Tuning a minibinder against an archaeal PRC-barrel protein

The starting design is a 66-residue minibinder with no reliably modelled position on its target, a PRC-barrel domain-containing protein from Archaea. All structures here are computed, not measured, so read every effect on binding as a prediction.

Target sequence, possibly a single domain: MVKYAIARQLAGKRIITTDGEELGRIVDLYINDVNGKIERVLIEPNPDSSLAERAEKEGAGLITLPYSSVLDVKDVMVVDRRELATA

Starting design: MPRITLRQLNARPVDPADKEKQRRYRARIAAAYERNGEPPLPASAAEAIELIRFGLLIIIGDDPDQ

This is the structural model for those sequences.
């Protein structure tokens, strides 16, 4: 039911949209320390991605996405493009 | 707002009372990985939360059960 990973295996994963655009790579995660769930992903944006420019800014040149926009986590983290295209 | 970053969690000083417990958890995870290629399932929800708070496991998904 609940899927787990070793936490350190997530660091540095590349983040790809559903249509194949690379947004960047994971720098950190915001975690709810009461229930252990990931709330947000903190991302170093790919400077060549115009789609990454649309994402919510976190500061220091970083962007953030809610974890609800993450569809799958394998060798890369897959994010729904629609979470970036419009509010 | 009970929110913490993974980096902060990993950098958190370990309470001396918890140091040996954390060591045992790390050894258990390493042994399971050597044997089966995957981390062990936590025995309870309380254990899962503790492992996450130690920065050893993280929840990456769930079946759609809301």
């Amino acid at each position: 039911m609940v899927k787990y990973a070793i936490a350190r295996q997530l660091a540095g994963k590349r983040i790809i949209t559903t249509d194949g655009e690379e947004l960047g790579r994971i720098v950190d995660l915001y975690i709810n320390d009461v229930n252990g769930k990931i709330e947000r992903v903190l991302i170093e944006p790919n400077p060549d991605s115009s789609l990454a420019e649309r994402a919510e800014k976190e500061g220091a040149g970083l962007i953030t996405l809610p974890y609800s926009s993450v569809l799958d986590v394998k060798d890369v983290m897959v994010v729904d493009r629609r979470e970036l295209a419009t509010a | 707002m009970p929110r913490i970053t993974l980096r902060q969690l990993n950098a958190r000083p370990v309470d001396p009372a918890d140091k040996e417990k954390q060591r045992r958890y790390r050894a258990r995870i390493a042994a399971a990985y050597e044997r089966n290629g995957e981390p062990p399932l936590p025995a309870s929800a309380a254990e899962a939360i503790e492992l996450i708070r130690f920065g050893l496991l993280i929840i990456i998904g769930d079946d759609p059960d809301q």

Each design adds substitutions to the reference, meaning the best binder so far, and is compared with it.

Problem 1. Binder Thr5 lies in the first strand and Ile58 in the second, neither with dependable contacts. What does T5S/I58V do?

Solution. The pair is predicted to be helpful and becomes the reference. Val58 forms a backbone hydrogen bond with target Ala5 and nestles among Ala5, Ala7, Leu10 and Ile38, while Ser5 grazes target Val27 and Asp28. The smaller valine may suit this hydrophobic patch, although either substitution could be responsible.

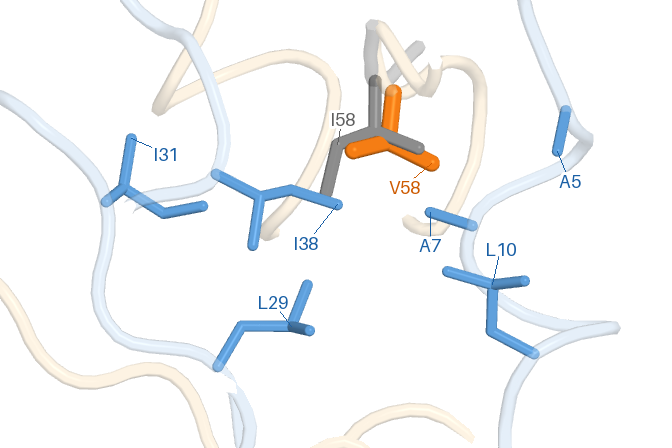
I58V, with the old side chain gray, the new one orange, and target residues including Ala5, Ala7, Leu10 and Ile38 blue. Throughout, dashed lines are the polar contacts of just the one model drawn; the text follows the consensus of the predictions, so the two can differ.

Problem 2. Binder Arg3, in the first strand, forms a salt bridge with target Asp28 and touches Tyr30 and Leu42. Binder Ala45, in the third helix, meets target Val34 and Asn35. How does R3W/A45L fare?

Solution. It is predicted to be harmful. The binder shifts, placing Trp3 against target Asn32, Glu39 and Arg40, while Leu45 finds no lasting partner. New hydrogen bonds along the first strand apparently fail to offset the lost contacts.

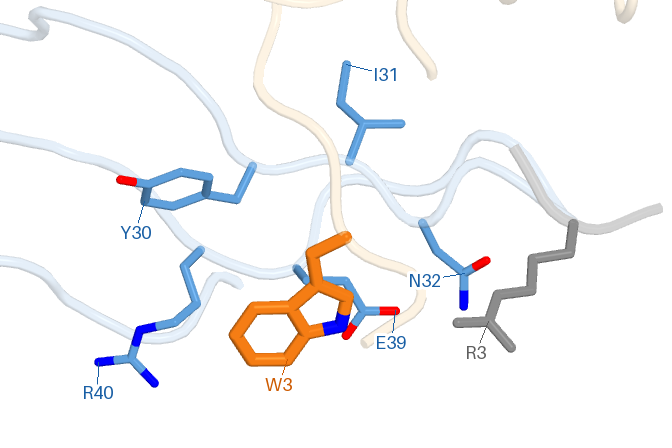
R3W near target Asn32, Glu39 and Arg40, with the old binder overlaid on the new pose.

Problem 3. Binder Pro2, just before the first strand, bonds to the backbone of target Ile31 and touches Asp33. Binder Ile49, in the third helix, touches both. What follows from P2R/I49R?

Solution. This design is predicted to be damaging. No dependable placement remains, perhaps because long, charged arginines are poor replacements for a rigid proline and a hydrophobic isoleucine.

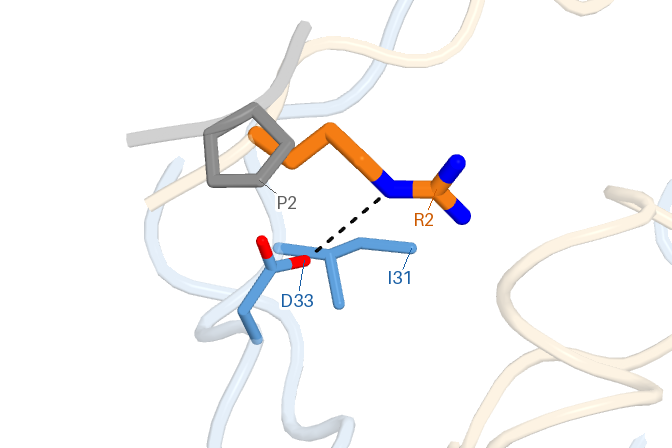
P2R beside target Ile31 and Asp33.

Problem 4. Binder Ala45 meets target Val34 and Asn35, while Ile59, in the binder's second strand, rests against target Val2, Tyr4 and Lys37. What about A45T/I59Y?

Solution. Together they are predicted to be very harmful, and the binder's position becomes uncertain. Tyrosine may be too bulky for this site, but its effect cannot be separated from the threonine's.

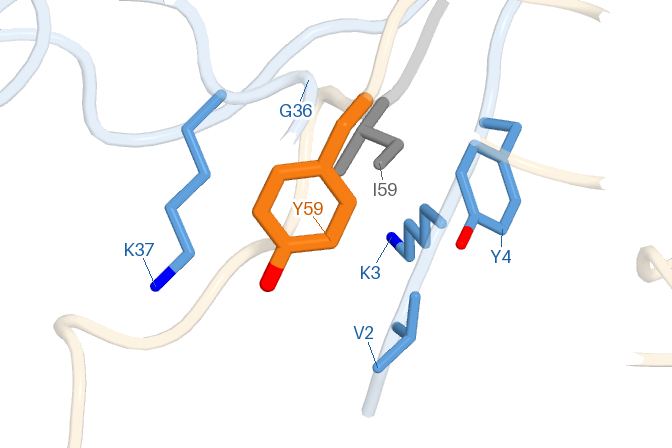
I59Y among target Val2, Tyr4, Gly36 and Lys37.

Problem 5. Binder Arg3 pairs with target Asp28, and Asn10, in the binder's first helix, touches target Arg8. How does R3V/N10I compare?

Solution. The combination is predicted to be advantageous and is kept. The binder shifts, with Val3 meeting target Ile31 and Glu39 and Ile10 left without a regular contact. Binder Pro2 and Ile4 gain backbone bonds to target Asp33 and Ile31, and binder Ser5 bonds to target Asp28. Valine favors strands and may support this pairing, though similar bonds were not enough in design 2.

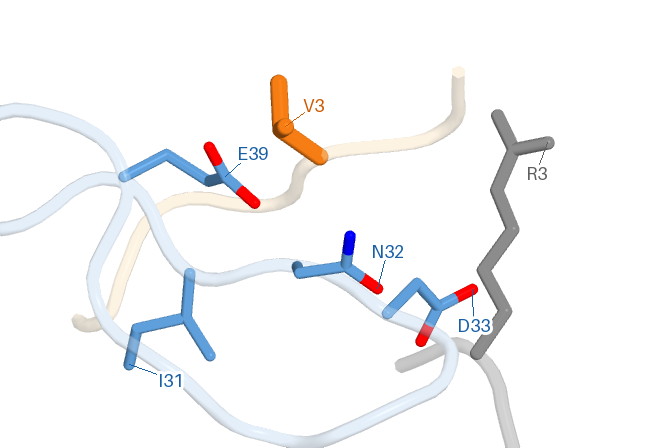
R3V near target Ile31 and Glu39, with the old binder overlaid on the new pose.

Problem 6. Binder Pro2 now bonds to the backbone of target Asp33, while binder Ser5 bonds to target Asp28 and touches Tyr30. What does P2Y/S5K do?

Solution. It is predicted to be severely damaging. Tyr2 keeps the backbone bond and touches target Val34. Lys5 still reaches target Tyr30 but loses the bond to Asp28. A short hydroxyl may suit that aspartate better than a long, positive side chain, and losing proline's rigidity could also matter.

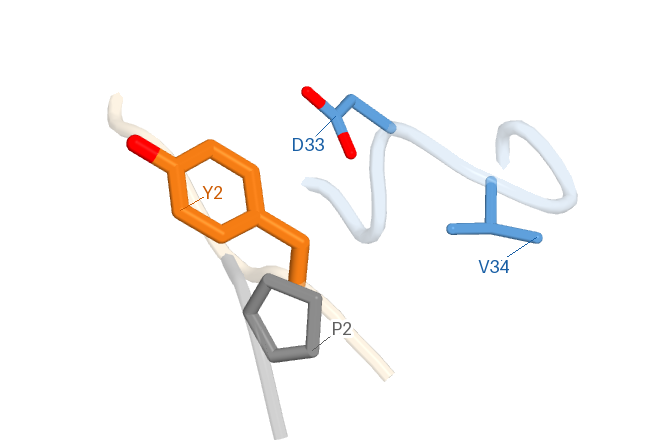
P2Y beside target Asp33 and Val34.

Problem 7. In the binder's second strand, Ile59 rests against target Val2 and Tyr4, and Asp62 brushes target Met1 and Val2. What comes of I59V/D62E?

Solution. These substitutions are predicted to be harmful. Val59 adds contacts with target Gly36 and Lys37, including a backbone bond to Gly36, and Glu62 touches target Val2. Losses elsewhere, including binder Ser5's bond to target Asp28, may outweigh these gains.

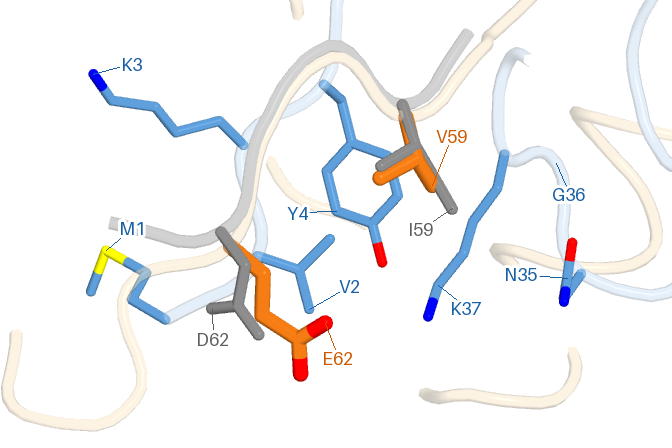
I59V/D62E with target Met1, Val2, Tyr4, Gly36 and Lys37.

Problem 8. Binder Ile4 pairs its backbone with target Ile31, and Tyr33, in the binder's second helix, lies against target Ile6 and Gln9. How does I4V/Y33E fare?

Solution. This design is predicted to be helpful and becomes the reference. Val4 keeps the backbone bond and also touches target Asp33. Glu33 stays against target Ile6, forms a salt bridge with Arg8 and hydrogen-bonds to Gln9. Either the charge pairing or a better fit of the smaller valine could explain the gain.

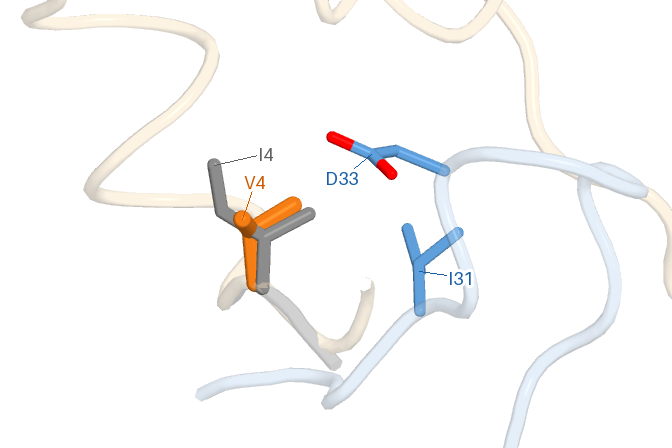
I4V beside target Ile31 and Asp33.

Problem 9. Binder Leu57, in the second strand, leans on target Tyr4, and the binder's terminal Gln66 skims target Met1. What follows from L57P/Q66L?

Solution. The pair is predicted to be highly damaging, leaving no trustworthy bound arrangement. Proline is the likelier cause, since it lacks a backbone NH and could distort the strand that pairs with the target.

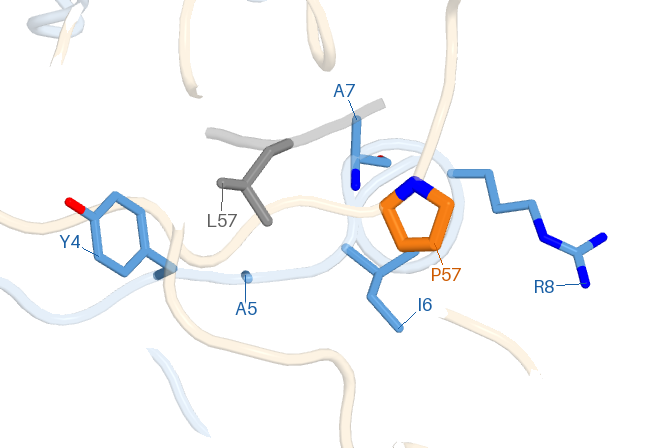
L57P near target Tyr4, Ala5 and Ile6, with the variant overlaid on the earlier pose.

Problem 10. Binder Arg53, in the third helix, hydrogen-bonds to the backbone of target Asp33. Binder Gly55, in the following loop, lightly contacts target Ala7. What does R53N/G55L do?

Solution. It is predicted to be very harmful, and the binder cannot be placed with confidence. Asparagine may be too short to reach the target loop, and leucine may resist a turn that glycine allows.

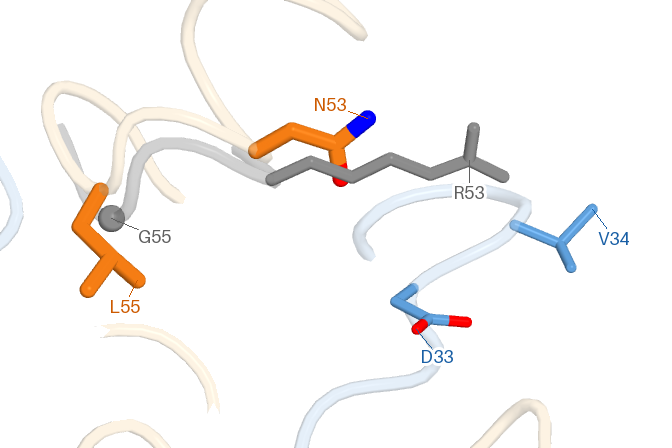
R53N/G55L with target Asp33 and Val34.

Problem 11. Binder Val4 contacts target Ile31 and Asp33, while binder Glu33 engages target Ile6, Arg8 and Gln9. How does V4T/E33Y compare?

Solution. The change is predicted to be tolerated, with essentially no difference, so the reference stays. Thr4 preserves valine's contacts. Tyr33 retains only target Ile6, while binder Pro39 and Leu41 gain contacts with target Ile6 and Tyr4. The salt bridge therefore seems dispensable, perhaps because other packing compensates.

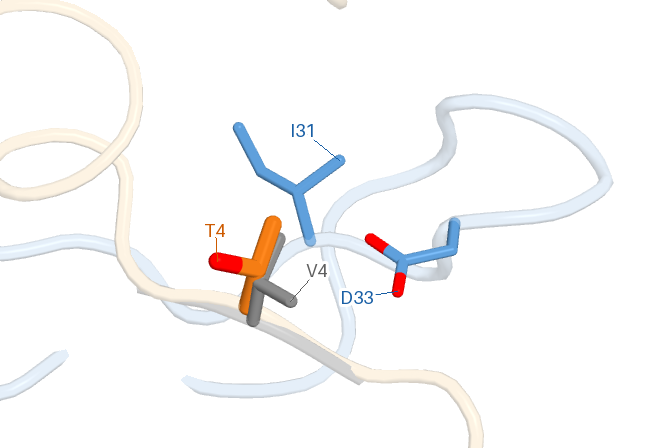
V4T beside target Ile31 and Asp33.

Problem 12. Binder Leu41 and Asp65 sit in loops, neither consistently touching the target. What comes of L41R/D65N?

Solution. This design is predicted to be advantageous, and both substitutions carry forward. Arg41 lies along target Met1 and Tyr4 and hydrogen-bonds to the backbone of Val2, while Asn65 stays unengaged. Arginine's reach and polar tip offer the likelier explanation, though it is not tested alone.

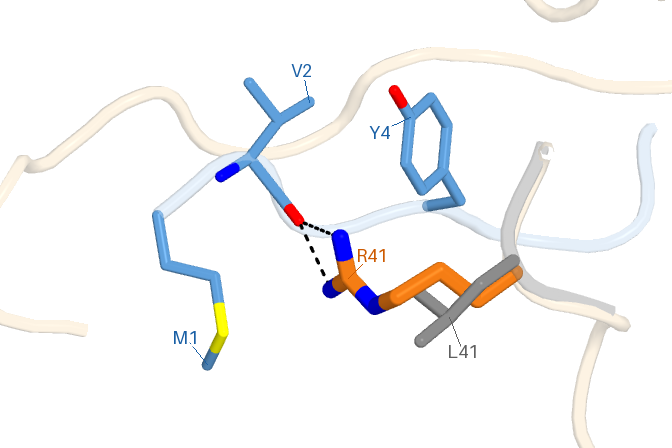
L41R with target Met1, Val2 and Tyr4.

Problem 13. Binder Ile10 has no regular partner, and binder Ile59 touches target Val2, Tyr4 and Gly36. What about I10E/I59V?

Solution. The combination is predicted to be severely damaging. Glu10 makes no lasting contact. Val59 again bonds to target Gly36, but binder Arg41, Val58 and Ile60 lose their packing against target Tyr4, Leu10 and Val73, respectively. The fit around the second strand may have loosened.

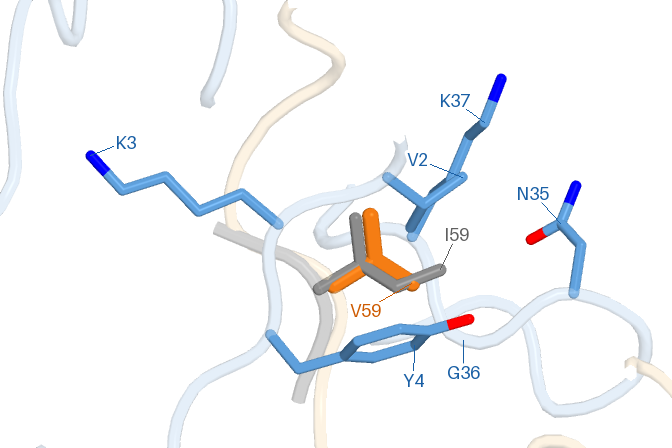
I59V among target Val2, Tyr4, Gly36 and Lys37.

Problem 14. In the binder's first strand, Val3 now touches target Tyr30, and Val4 bonds to target Ile31 and touches Asp33. How does V3E/V4N fare?

Solution. It is predicted to be very harmful. Neither new residue holds the target, and the backbone bonds to target Asp33 and Ile31 pass to binder Ser5 and Arg7. Replacing strand-favoring valines with these polar residues apparently lets the strand slip out of register.

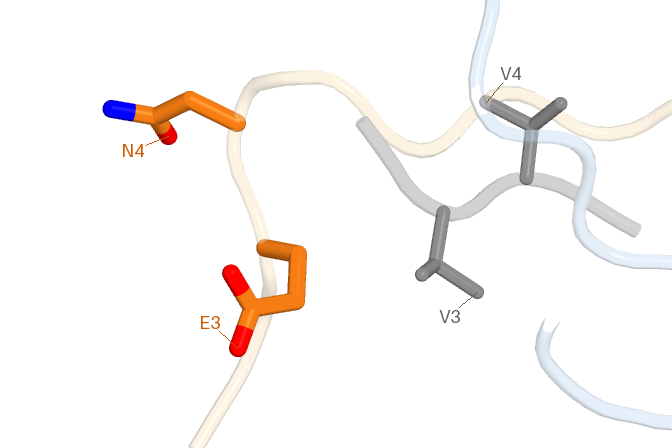
V3E/V4N, with the old binder overlaid on the new pose and no target residue near enough to draw.

Problem 15. Binder Ile59 still rests against target Val2, Tyr4 and Gly36. What does I59V do alone?

Solution. By itself, the substitution is predicted to be harmful. Val59 gains the backbone bond to target Gly36 and contact with Lys37, but binder Arg41 loses target Tyr4. Isoleucine's extra carbon may support packing around that tyrosine, which loses a partner in every design containing Val59.

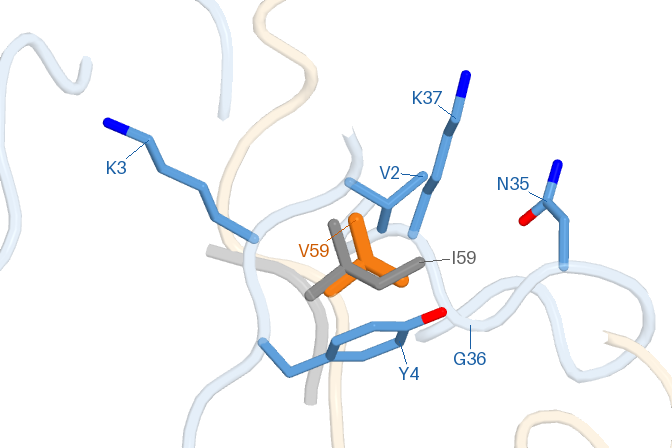
I59V with target Val2, Tyr4, Gly36 and Lys37.

Problem 16. Binder Met1 begins the chain and has no persistent target contact. What follows from M1G?

Solution. It is predicted to be helpful and is kept. Gly1 is likewise unengaged, while binder Pro39 regains contact with target Ile6. The contacts do not clearly explain the improvement.

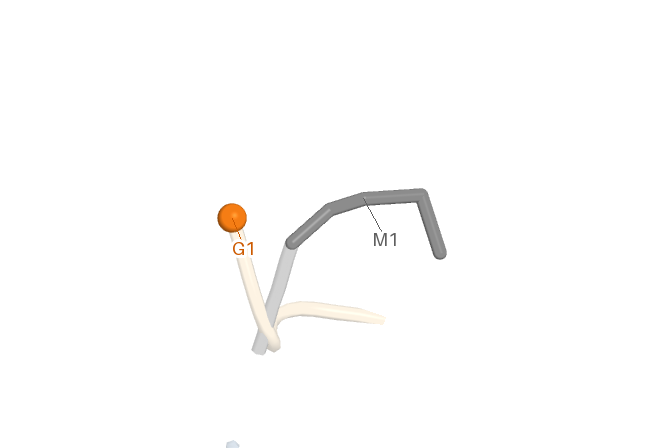
M1G, with no target residue near enough to draw.

Design 16 is the best overall, carrying M1G/R3V/I4V/T5S/N10I/Y33E/L41R/I58V/D65N. It is predicted to be far better than the start, with a confidently modelled interface.

Final design: GPVVSLRQLIARPVDPADKEKQRRYRARIAAAEERNGEPPRPASAAEAIELIRFGLLVIIGDDPNQ

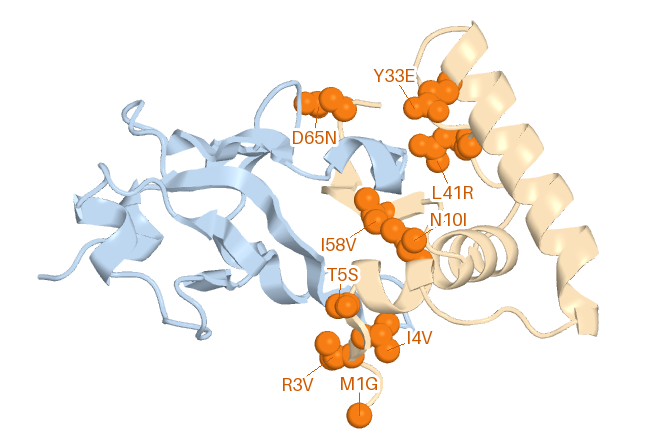
The final complex, with the target pale blue, the binder pale orange and side chains that differ from the start as orange spheres.

Against this target, the predictions favor a binder that pairs its backbone with two strand edges. Binder Pro2, Val4 and Leu6 bond to target Asp33, Ile31 and Leu29. This stretch does best with proline at binder position 2, compact branched side chains at 3 and 4, and serine at 5 to meet target Asp28.

Along the other edge, binder residues 56 to 63 run beside target Met1 to Ala7. Here the predictions favor precisely sized hydrophobic side chains: valine at 58 and isoleucine at 59. Support comes from binder Arg41 near target Tyr4 and from binder Ile49 and Arg53 at the target's Asp33 to Gly36 loop. Binder position 33 appears to accept glutamate or tyrosine, and glycine is preferred to methionine at position 1.

The predictions argue against shortening binder Ile59, even for an extra hydrogen bond. Less certainly, because these substitutions come in pairs, they disfavor proline in the second strand, tyrosine at 59, charged or bulky replacements in and just before the first strand, larger residues at 45 and 55, and giving up binder Ile49 or Arg53.